# Reading a nanobody interface, edit by edit

The target is a glutathione S-transferase N-terminal domain-containing protein from Candidatus Paracaedibacteraceae, and the binder is a nanobody.

Target sequence: MKKFILGAFALSMISACDARRNQPLPQDTVVNSDKKEAEVVIYTSDLCSWCTSAKDILNEQKIAYREINVRGNKKLIDEMEAKTGKRTVPQIVINGEHIGSYLSLASESMSGDLDKRLGRDKKEA

Starting design: QVQLVESGGGLVQAGGSLRLSCAASGFISDIKAMAWYRQAPGKEREWVAAIFTQGGYIKYADSVKGRFTISRDNAKNTVYLQMNSLKPEDTAVYYCYVQTRGSYWGQGTQVTVSA

In silico complex, binder last:
């Protein structure tokens, strides 16, 4: 019944049984940059000092991000709410997971949890 | 342009206490967070504690919870770190950090805890 379907999905993420299928391919770096770059999205608006401060954190940590400015755009605000449950800015989404607003971003940056979430692990090297 | 000046460091025996202060001056607008970091010789700088302006939310690194207390005086744009039950491994240069429209660091104050 349901086992089939689920298993298929899980297996597609897996490698589970193939401990060996490593990999990996690739190359160097170039852009292949095998390491999977995390997708960071920040929702902002104009005249938003908390948004500016959140972007400052991302820029200082050299984290690439995509900015969606929702000012005056009900459709974008509705999309932000669908993704985050919030209609206020800033909101930060990393790899599809809403992590919160400025406070969450700043806290994770200070504690090192942001680096772990991004797969970087060494912030203060 | 913001300048940060730390003070209150010094030499203390294990089990003792120190209180650090960091005064922010210059063009200060809209402080979002104030924090303390530390760096021991030969080690990477590590975060110690933070206080956020909105809500007064406070966080500590696990290694100092229960021993250190961060606080601030908003009227003076000053952040404090009360350090109690100090241990030799707390020996480090302690740096003040302020985030506003940008991030600013102090020059550091030495704390040395002798066994």
């Amino acid at each position: 019944m349901k086992k089939f379907i689920l298993g298929a999905f899980a297996l597609s993420m897996i490698s589970a049984c193939d401990a060996r299928r490593n990999q990996p391919l690739p190359q160097d770096t170039v852009v292949n940059s095998d390491k999977k770059e995390a997708e960071v999205v920040i929702y902002t608006s104009d005249l938003c000092s908390w948004c500016t401060s959140a972007k400052d954190i991302l820029n200082e940590q050299k984290i690439a991000y995509r900015e969606i400015n929702v000012r005056g755009n009900k459709k974008l605000i509705d999309e932000m709410e669908a993704k985050t449950g919030k209609r206020t800015v800033p909101q930060i989404v990393i790899n599809g997971e809403h992590i919160g607003s400025y406070l969450s971003l700043a806290s994770e940056s200070m504690s090192g949890d942001l680096d772990k979430r991004l797969g970087r692990d060494k912030k203060e090297a | 342009q913001v300048q940060l000046v730390e003070s209150g460091g010094g030499l203390v025996q294990a089990g003792g206490s120190l209180r650090l202060s960091c005064a922010a001056s210059g063009f200060i607008s809209d402080i979002k967070a104030m924090a303390w970091y530390r760096q021991a010789p030969g080690k990477e700088r590590e975060w110690v504690a933070a206080i956020f302006t909105q809500g007064g939310y406070i966080k500590y690194a696990d290694s100092v919870k229960g021993r250190f207390t961060i606080s601030r005086d908003n009227a003076k744009n000053t952040v404090y770190l009360q350090m109690n039950s100090l241990k030799p491994e707390d020996t480090a240069v302690y740096y003040c950090y302020v985030q506003t429209r940008g991030s600013y660091w102090g020059q550091g104050t030495q704390v040395t805890v002798s066994a």

Residues are numbered sequentially along each chain, not by an antibody scheme. Every structure and every verdict on binding here comes from computation, not measurement.

The starting design lies across a largely helical surface. In CDR1, D30 and K32 hydrogen-bond to target S49, and K32 also rests against target W50, S53 and Y102. The binder's A35, W47, A50, F52 and Y97 surround target M110, while its F52 and Y57 meet target L103. CDR3, from Q99 to S103, makes hydrogen bonds to target S53, D56, E60 and Y102.

Each new design is made from, and compared with, the best so far, called the working design. Edits always name binder residues.

## 1. Y57L+G102K

What happens with leucine at 57 in CDR2 and lysine at 102 in CDR3? The design comes out behind in the prediction. Leucine still rests on target L103, but the lysine only grazes target E60, and the backbone hydrogen bond from binder G102 to target D56 is gone. Binder Q99 also loses its hydrogen bonds to target S53 and Y102, which suggests a disturbed CDR3.

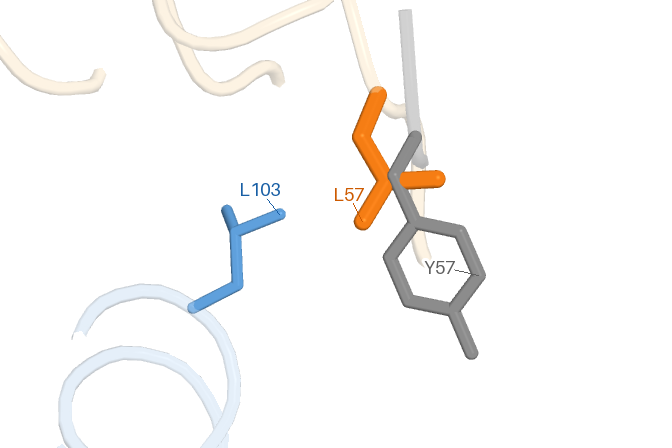
Y57L beside target L103, with the old side chain in gray, the new one in orange and target residues in blue. In every panel, a dashed line is a polar contact in that particular model; the text follows the consensus of the predictions, so the two can differ.

## 2. D30Y+R101K

How does a tyrosine in CDR1 fare alongside an exchange of positive residues in CDR3? Predicted binding is weaker. Binder D30 gives up its hydrogen bond to target S49, and the tyrosine finds no steady partner. Where the arginine lay against target T52, lysine merely brushes target D56. Either loss could contribute.

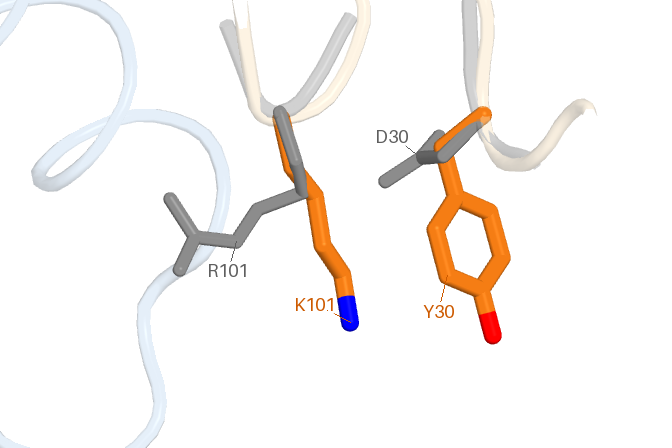
R101K and D30Y, with the old binder laid onto the new pose and no target residue close enough to be drawn.

## 3. A35Y+T100Y

What do two new tyrosines do, one in CDR1 and one in CDR3? Predicted affinity is far lower, and the binder cannot be placed with confidence. In the working design, A35 sits against target M110, and T100 bonds through its backbone to target S53. A large ring may not fit where alanine's methyl group does, though either tyrosine could be responsible.

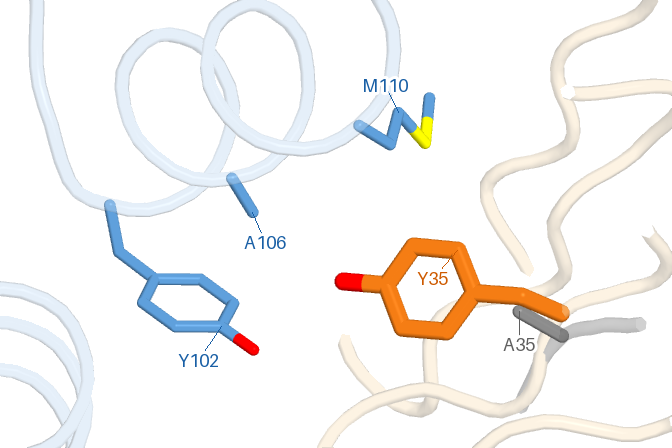
A35Y with target Y102, A106 and M110.

## 4. Y97S+S103P

And if CDR3 takes serine at 97 and proline at 103? The pair is predicted to be strongly deleterious. The small serine loses the tyrosine's contact with target M110. Proline touches target E60 but, having neither a backbone NH nor a hydroxyl, cannot replace the two hydrogen bonds that binder S103 made there. Binder D30 and Q99 lose hydrogen bonds too.

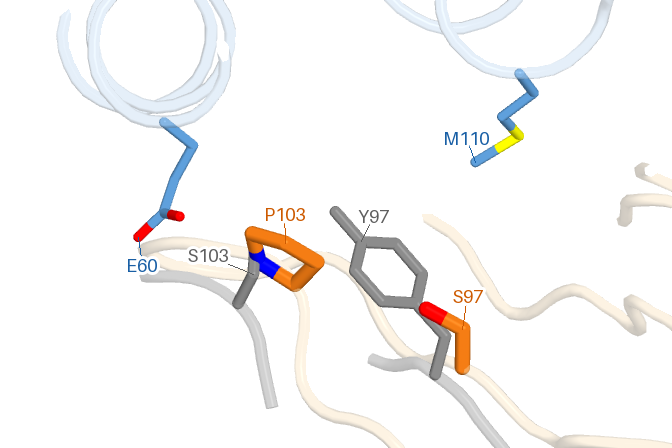
S103P and Y97S with target E60 and M110.

## 5. F52I+T100R

What follows from isoleucine at 52 in CDR2 and arginine at 100 in CDR3? Predicted binding is essentially unchanged, so the working design stays. Phenylalanine covered target L103, A106 and M110; isoleucine keeps the first and meets target W50 and Y102 instead of the others. The arginine has no steady contact, and hydrogen bonds from binder positions 30, 99 and 100 disappear. The new hydrophobic packing may offset these losses.

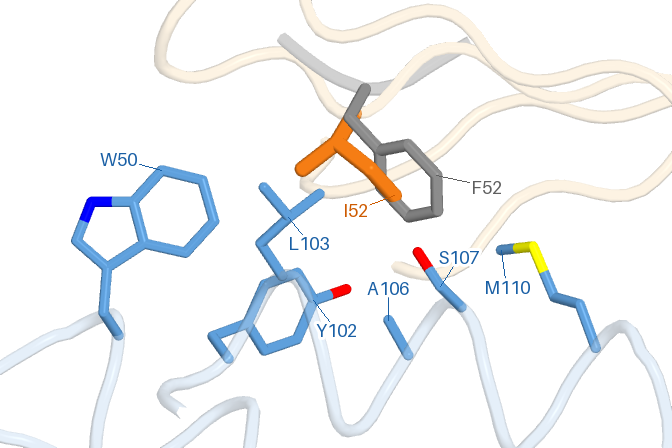
F52I with target W50, Y102, L103, A106, S107 and M110.

## 6. A50D+R101M

How about aspartate at 50 in CDR2, with methionine at 101 in CDR3? The design falls far behind in the prediction and has no reliable pose. Binder A50 had touched target M110, and binder R101 target T52. Burying a carboxylate against methionine is costly, so A50D is a plausible cause, although it is never tested alone.

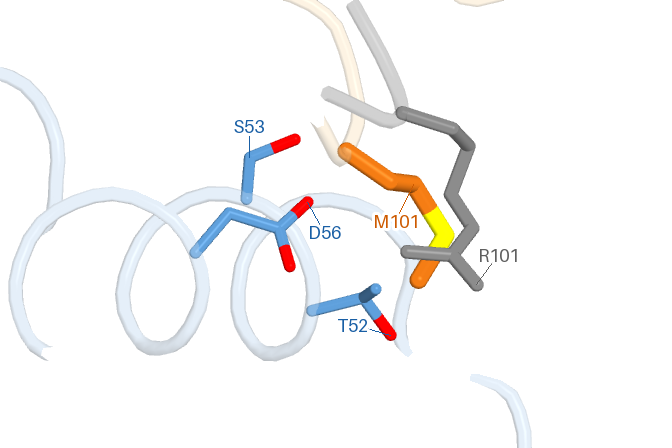
R101M with target T52, S53 and D56, the variant laid onto the earlier design's pose.

## 7. D30P+F52L

What comes of proline at 30 in CDR1 and leucine at 52 in CDR2? Predicted binding is much weaker, with no dependable placement. Proline removes the side chain that bonded to target S49 and restricts the loop's backbone. Leucine replaces the ring lying over target L103, A106 and M110. Since design 5 held level with isoleucine there, loss of the ring alone seems an insufficient explanation.

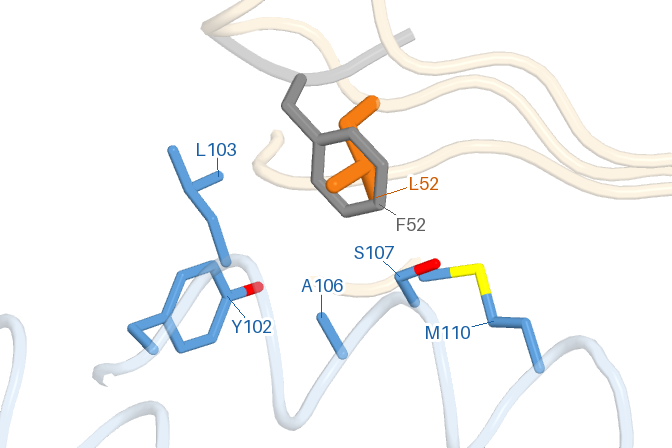
F52L with target Y102, L103, A106, S107 and M110.

## 8. K32N+G102R

Where do asparagine at 32 in CDR1 and arginine at 102 in CDR3 lead? This design comes out ahead in the prediction and becomes the working design, carrying both edits forward.

The long lysine touched target S49, W50, S53 and Y102. The shorter, neutral asparagine keeps the contact with W50 and hydrogen-bonds to S53. The new arginine only skims target E60 and lacks glycine's backbone bond to target D56, but neighbouring binder R101 now lies against D56. Meanwhile, binder D30 loses its bond to target S49, and binder Q99 its bond to target S53 and its contact with target I57.

Extra positive charge may suit this acidic stretch, yet the design with lysine at 102 fell behind, so charge is unlikely to be the whole story. Neither edit can be credited alone.

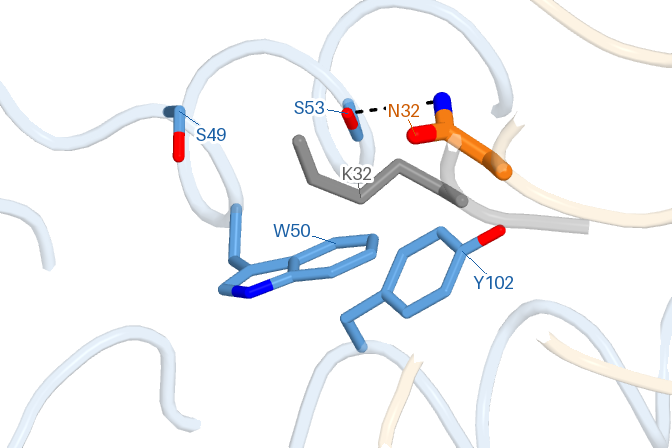
K32N with target S49, W50, S53 and Y102.

## 9. S29Y+G55D

What is the effect of tyrosine at 29 in CDR1 and aspartate at 55 in CDR2? Predicted binding is improved, and both edits join the working design. Neither old residue had a steady target contact. The tyrosine still has none, and the aspartate just brushes target L103. The contacts do not explain this gain; an effect on loop shape is only a possibility.

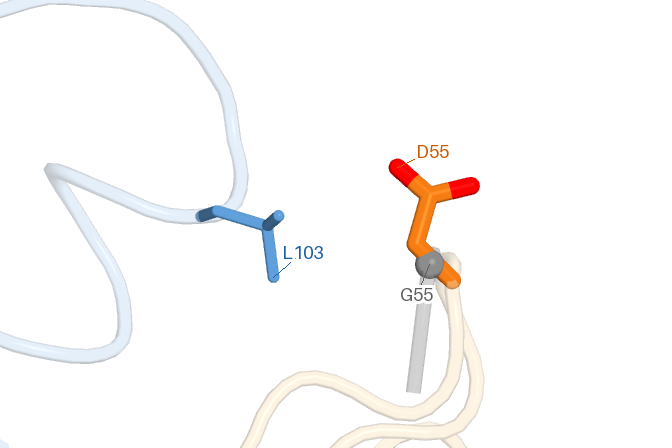
G55D beside target L103.

## 10. T53S+Q99E

What if CDR2 loses a methyl group at 53 and CDR3 gains a negative charge at 99? Predicted affinity drops sharply. Binder position 53 has no steady contact before or after. Binder Q99 had only grazed target E60, whereas glutamate hydrogen-bonds to target S53 and Y102. However, the pose shifts, binder R101 leaves target D56, and binder S103 loses its backbone bond to target E60. New hydrogen bonds can come at the expense of existing contacts.

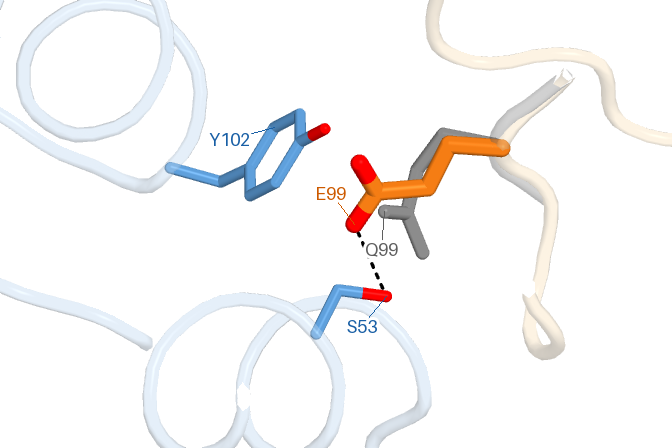
Q99E with target S53 and Y102, the old binder laid onto the new pose.

## 11. Q99E+T100S

How does the same glutamate fare next to serine at 100? Predicted binding is greatly reduced, and no trustworthy pose emerges. In the working design, Q99 and T100 lightly touch target E60 and D56, respectively. Repulsion between the added carboxylate and those acidic residues would fit both this design and the previous one.

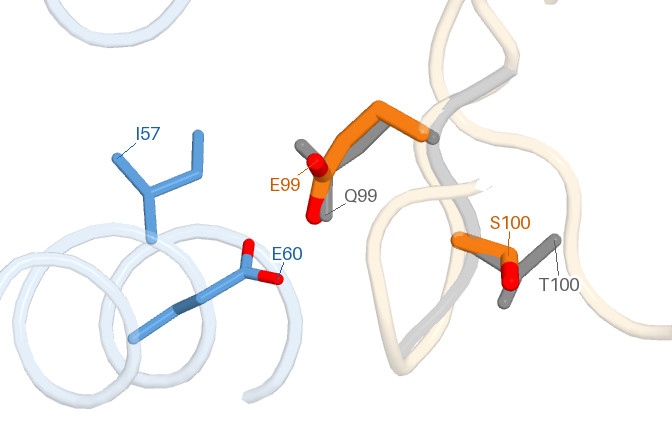
Q99E and T100S with target I57 and E60, the variant laid onto the earlier design's pose.

## 12. Q54T+D55N

What do threonine at 54 and asparagine at 55 do for CDR2? They are predicted to be deleterious. Glutamine spanned target W50 and L103, but the shorter threonine reaches only W50. Asparagine, like aspartate, just grazes target L103. Binder N32 and F52 gain contact with target Y102, while binder A50 loses target M110. Poorer coverage of L103 and M110 may outweigh those gains.

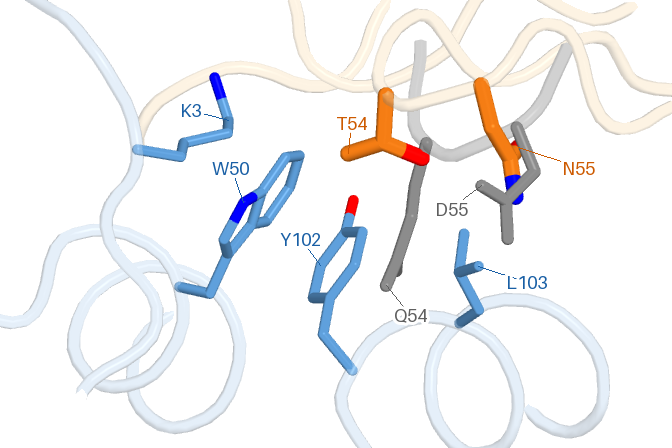
Q54T and D55N with target K3, W50, Y102 and L103.

## 13. Y97F+S103P

What happens when proline at 103 is paired with phenylalanine at 97? Predicted affinity is lower. Phenylalanine preserves the ring's contact with target M110, while proline again trades two hydrogen bonds to target E60 for simple packing. The drop is smaller than in design 4, consistent with a useful ring at 97, although the working design has changed in between.

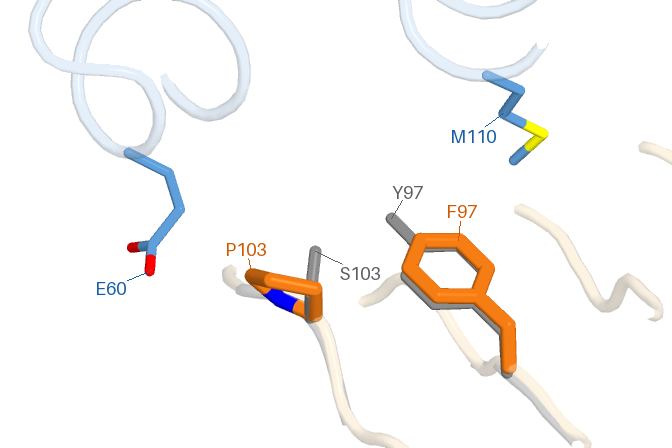
S103P and Y97F with target E60 and M110.

## 14. Y57S+Q99E

And with serine at 57 accompanying glutamate at 99? The design comes out far behind in the prediction. Serine scarcely reaches target L103, on which tyrosine rested. Glutamate bonds to target Y102, binder K59 meets target S107, and binder R101 meets target T52, yet these additions do not compensate. Q99E has now accompanied three large losses with different partners, making it the common suspect.

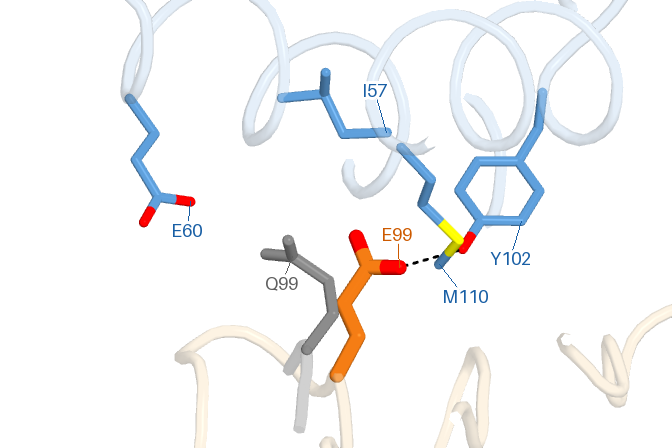
Q99E with target I57, E60, Y102 and M110.

## 15. N32E+Y97H

What results from glutamate at 32 in CDR1 and histidine at 97 in CDR3? Predicted binding is far weaker, and the pose is uncertain. Binder N32 had rested on target W50 and bonded to target S53; glutamate is longer and charged. Histidine offers a smaller, more polar ring than the tyrosine that lay on target M110. Either mismatch could matter.

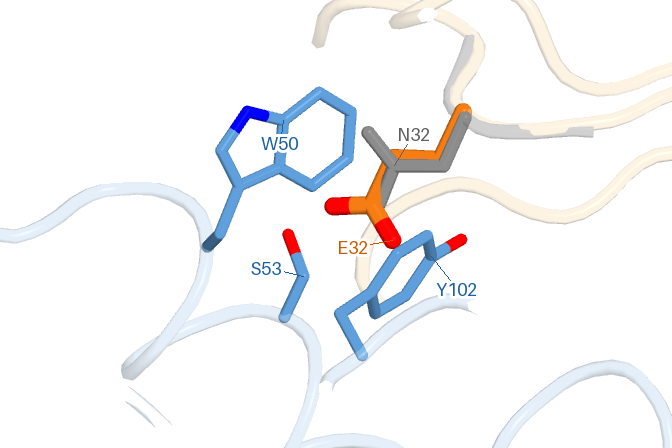
N32E with target W50, S53 and Y102, the variant laid onto the earlier design's pose.

## 16. Y57E+R101H

How do glutamate at 57 in CDR2 and histidine at 101 in CDR3 compare? The pair is predicted to be about neutral and is not carried forward. Glutamate still lies against target L103, presumably through its methylene groups, and binder K59 gains contact with target S107. Histidine only brushes target D56, giving up the arginine's salt bridge. Neither that bridge nor the ring at 57 appears indispensable, though opposing effects could cancel.

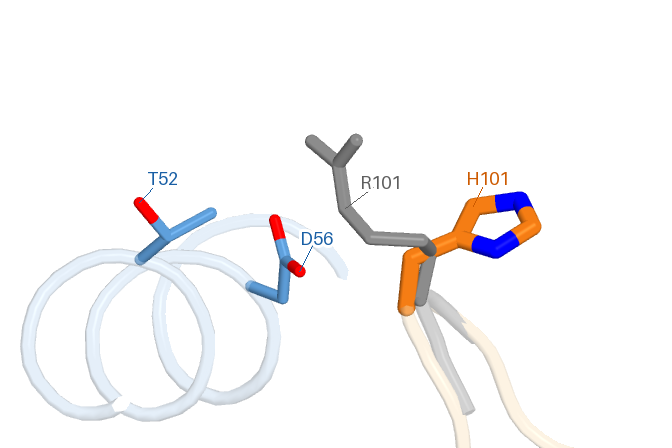
R101H with target T52 and D56.

## 17. Q54R+Y57I

What about arginine at 54 and isoleucine at 57, both in CDR2? Predicted affinity is much lower. Isoleucine maintains contact with target L103, but arginine keeps only target W50 of glutamine's two partners. Binder N32 also loses W50, while binder K59 gains a hydrogen bond to target S107. As in design 12, losing the span from W50 to L103 may contribute, though the contacts do not clearly account for so large a drop.

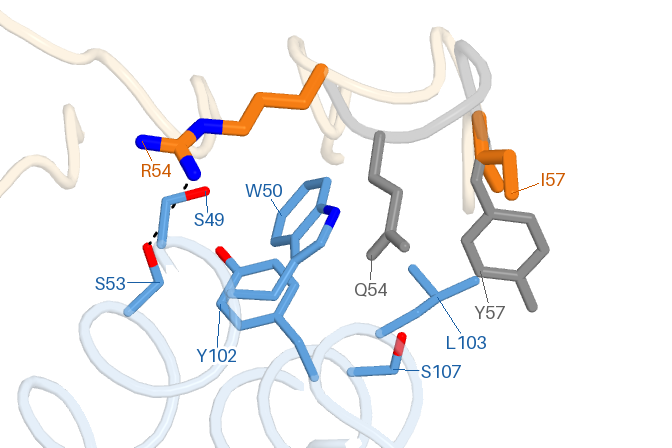
Q54R and Y57I with target S49, W50, S53, Y102, L103 and S107.

## 18. N32D+S103A

What happens with aspartate at 32 in CDR1 and alanine at 103 in CDR3? Predicted binding is severely reduced, with no convincing pose. Aspartate resembles asparagine in size, but its charged side chain cannot donate a hydrogen bond to target S53. Alanine removes the hydroxyl that bonded to target E60. Both designs with an acid at 32 fall far behind, although each carries a second edit.

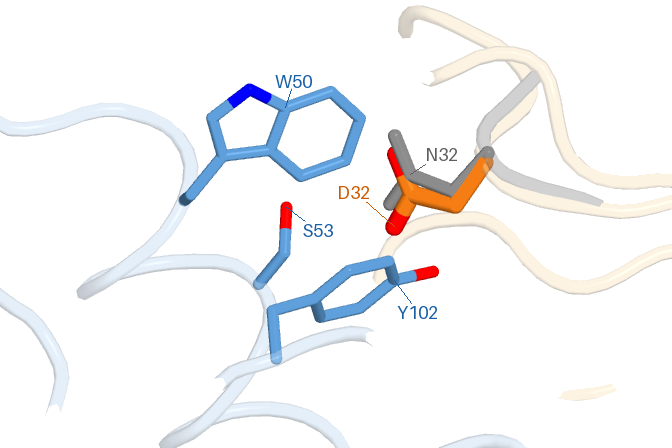
N32D with target W50, S53 and Y102, the variant laid onto the earlier design's pose.

## What this target wants

The best design overall is design 9, which carries S29Y+K32N+G55D+G102R. It comes out far ahead of the start in the prediction, with a confidently modelled interface.

Final design: QVQLVESGGGLVQAGGSLRLSCAASGFIYDINAMAWYRQAPGKEREWVAAIFTQDGYIKYADSVKGRFTISRDNAKNTVYLQMNSLKPEDTAVYYCYVQTRRSYWGQGTQVTVSA

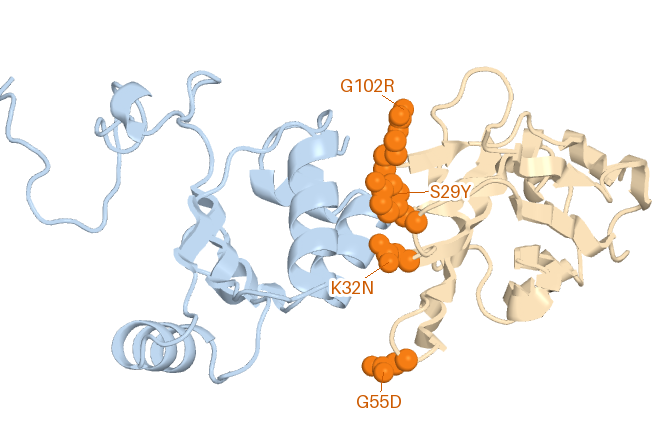
The whole final complex, with the target in pale blue, the binder in pale orange and side chains that differ from the start as orange spheres.

The predictions favor hydrophobic cover for target M110, supplied by binder Y37, W47, A50, F52 and Y97. They point to small, nonpolar residues at binder positions 35 and 50 and a hydrophobic ring at 97. Binder F52 also covers target L103, A106 and S107, though a design with isoleucine there holds level. Binder Y57 rests on target L103 as well, without a clear need for its ring.

Around this core, the predictions favor neutral amides: binder N32 meeting target W50 and S53, and binder Q54 spanning target W50 and L103. At the acidic stretch, they favor serine at binder position 103, whose backbone and hydroxyl both bond to target E60. Binder R101 forms a salt bridge with target D56 that may be replaceable, and framework E44 forms an untested one with target K122. Binder Y29, D55 and R102 belong to the favored design despite little or no direct contact.

The predictions argue against negative charge at binder positions 32, 50 and 99, bulk at 35, and proline at 30 or 103. Because every edit came with a partner, these preferences are inferences, best supported where they recur, as with glutamate at 99.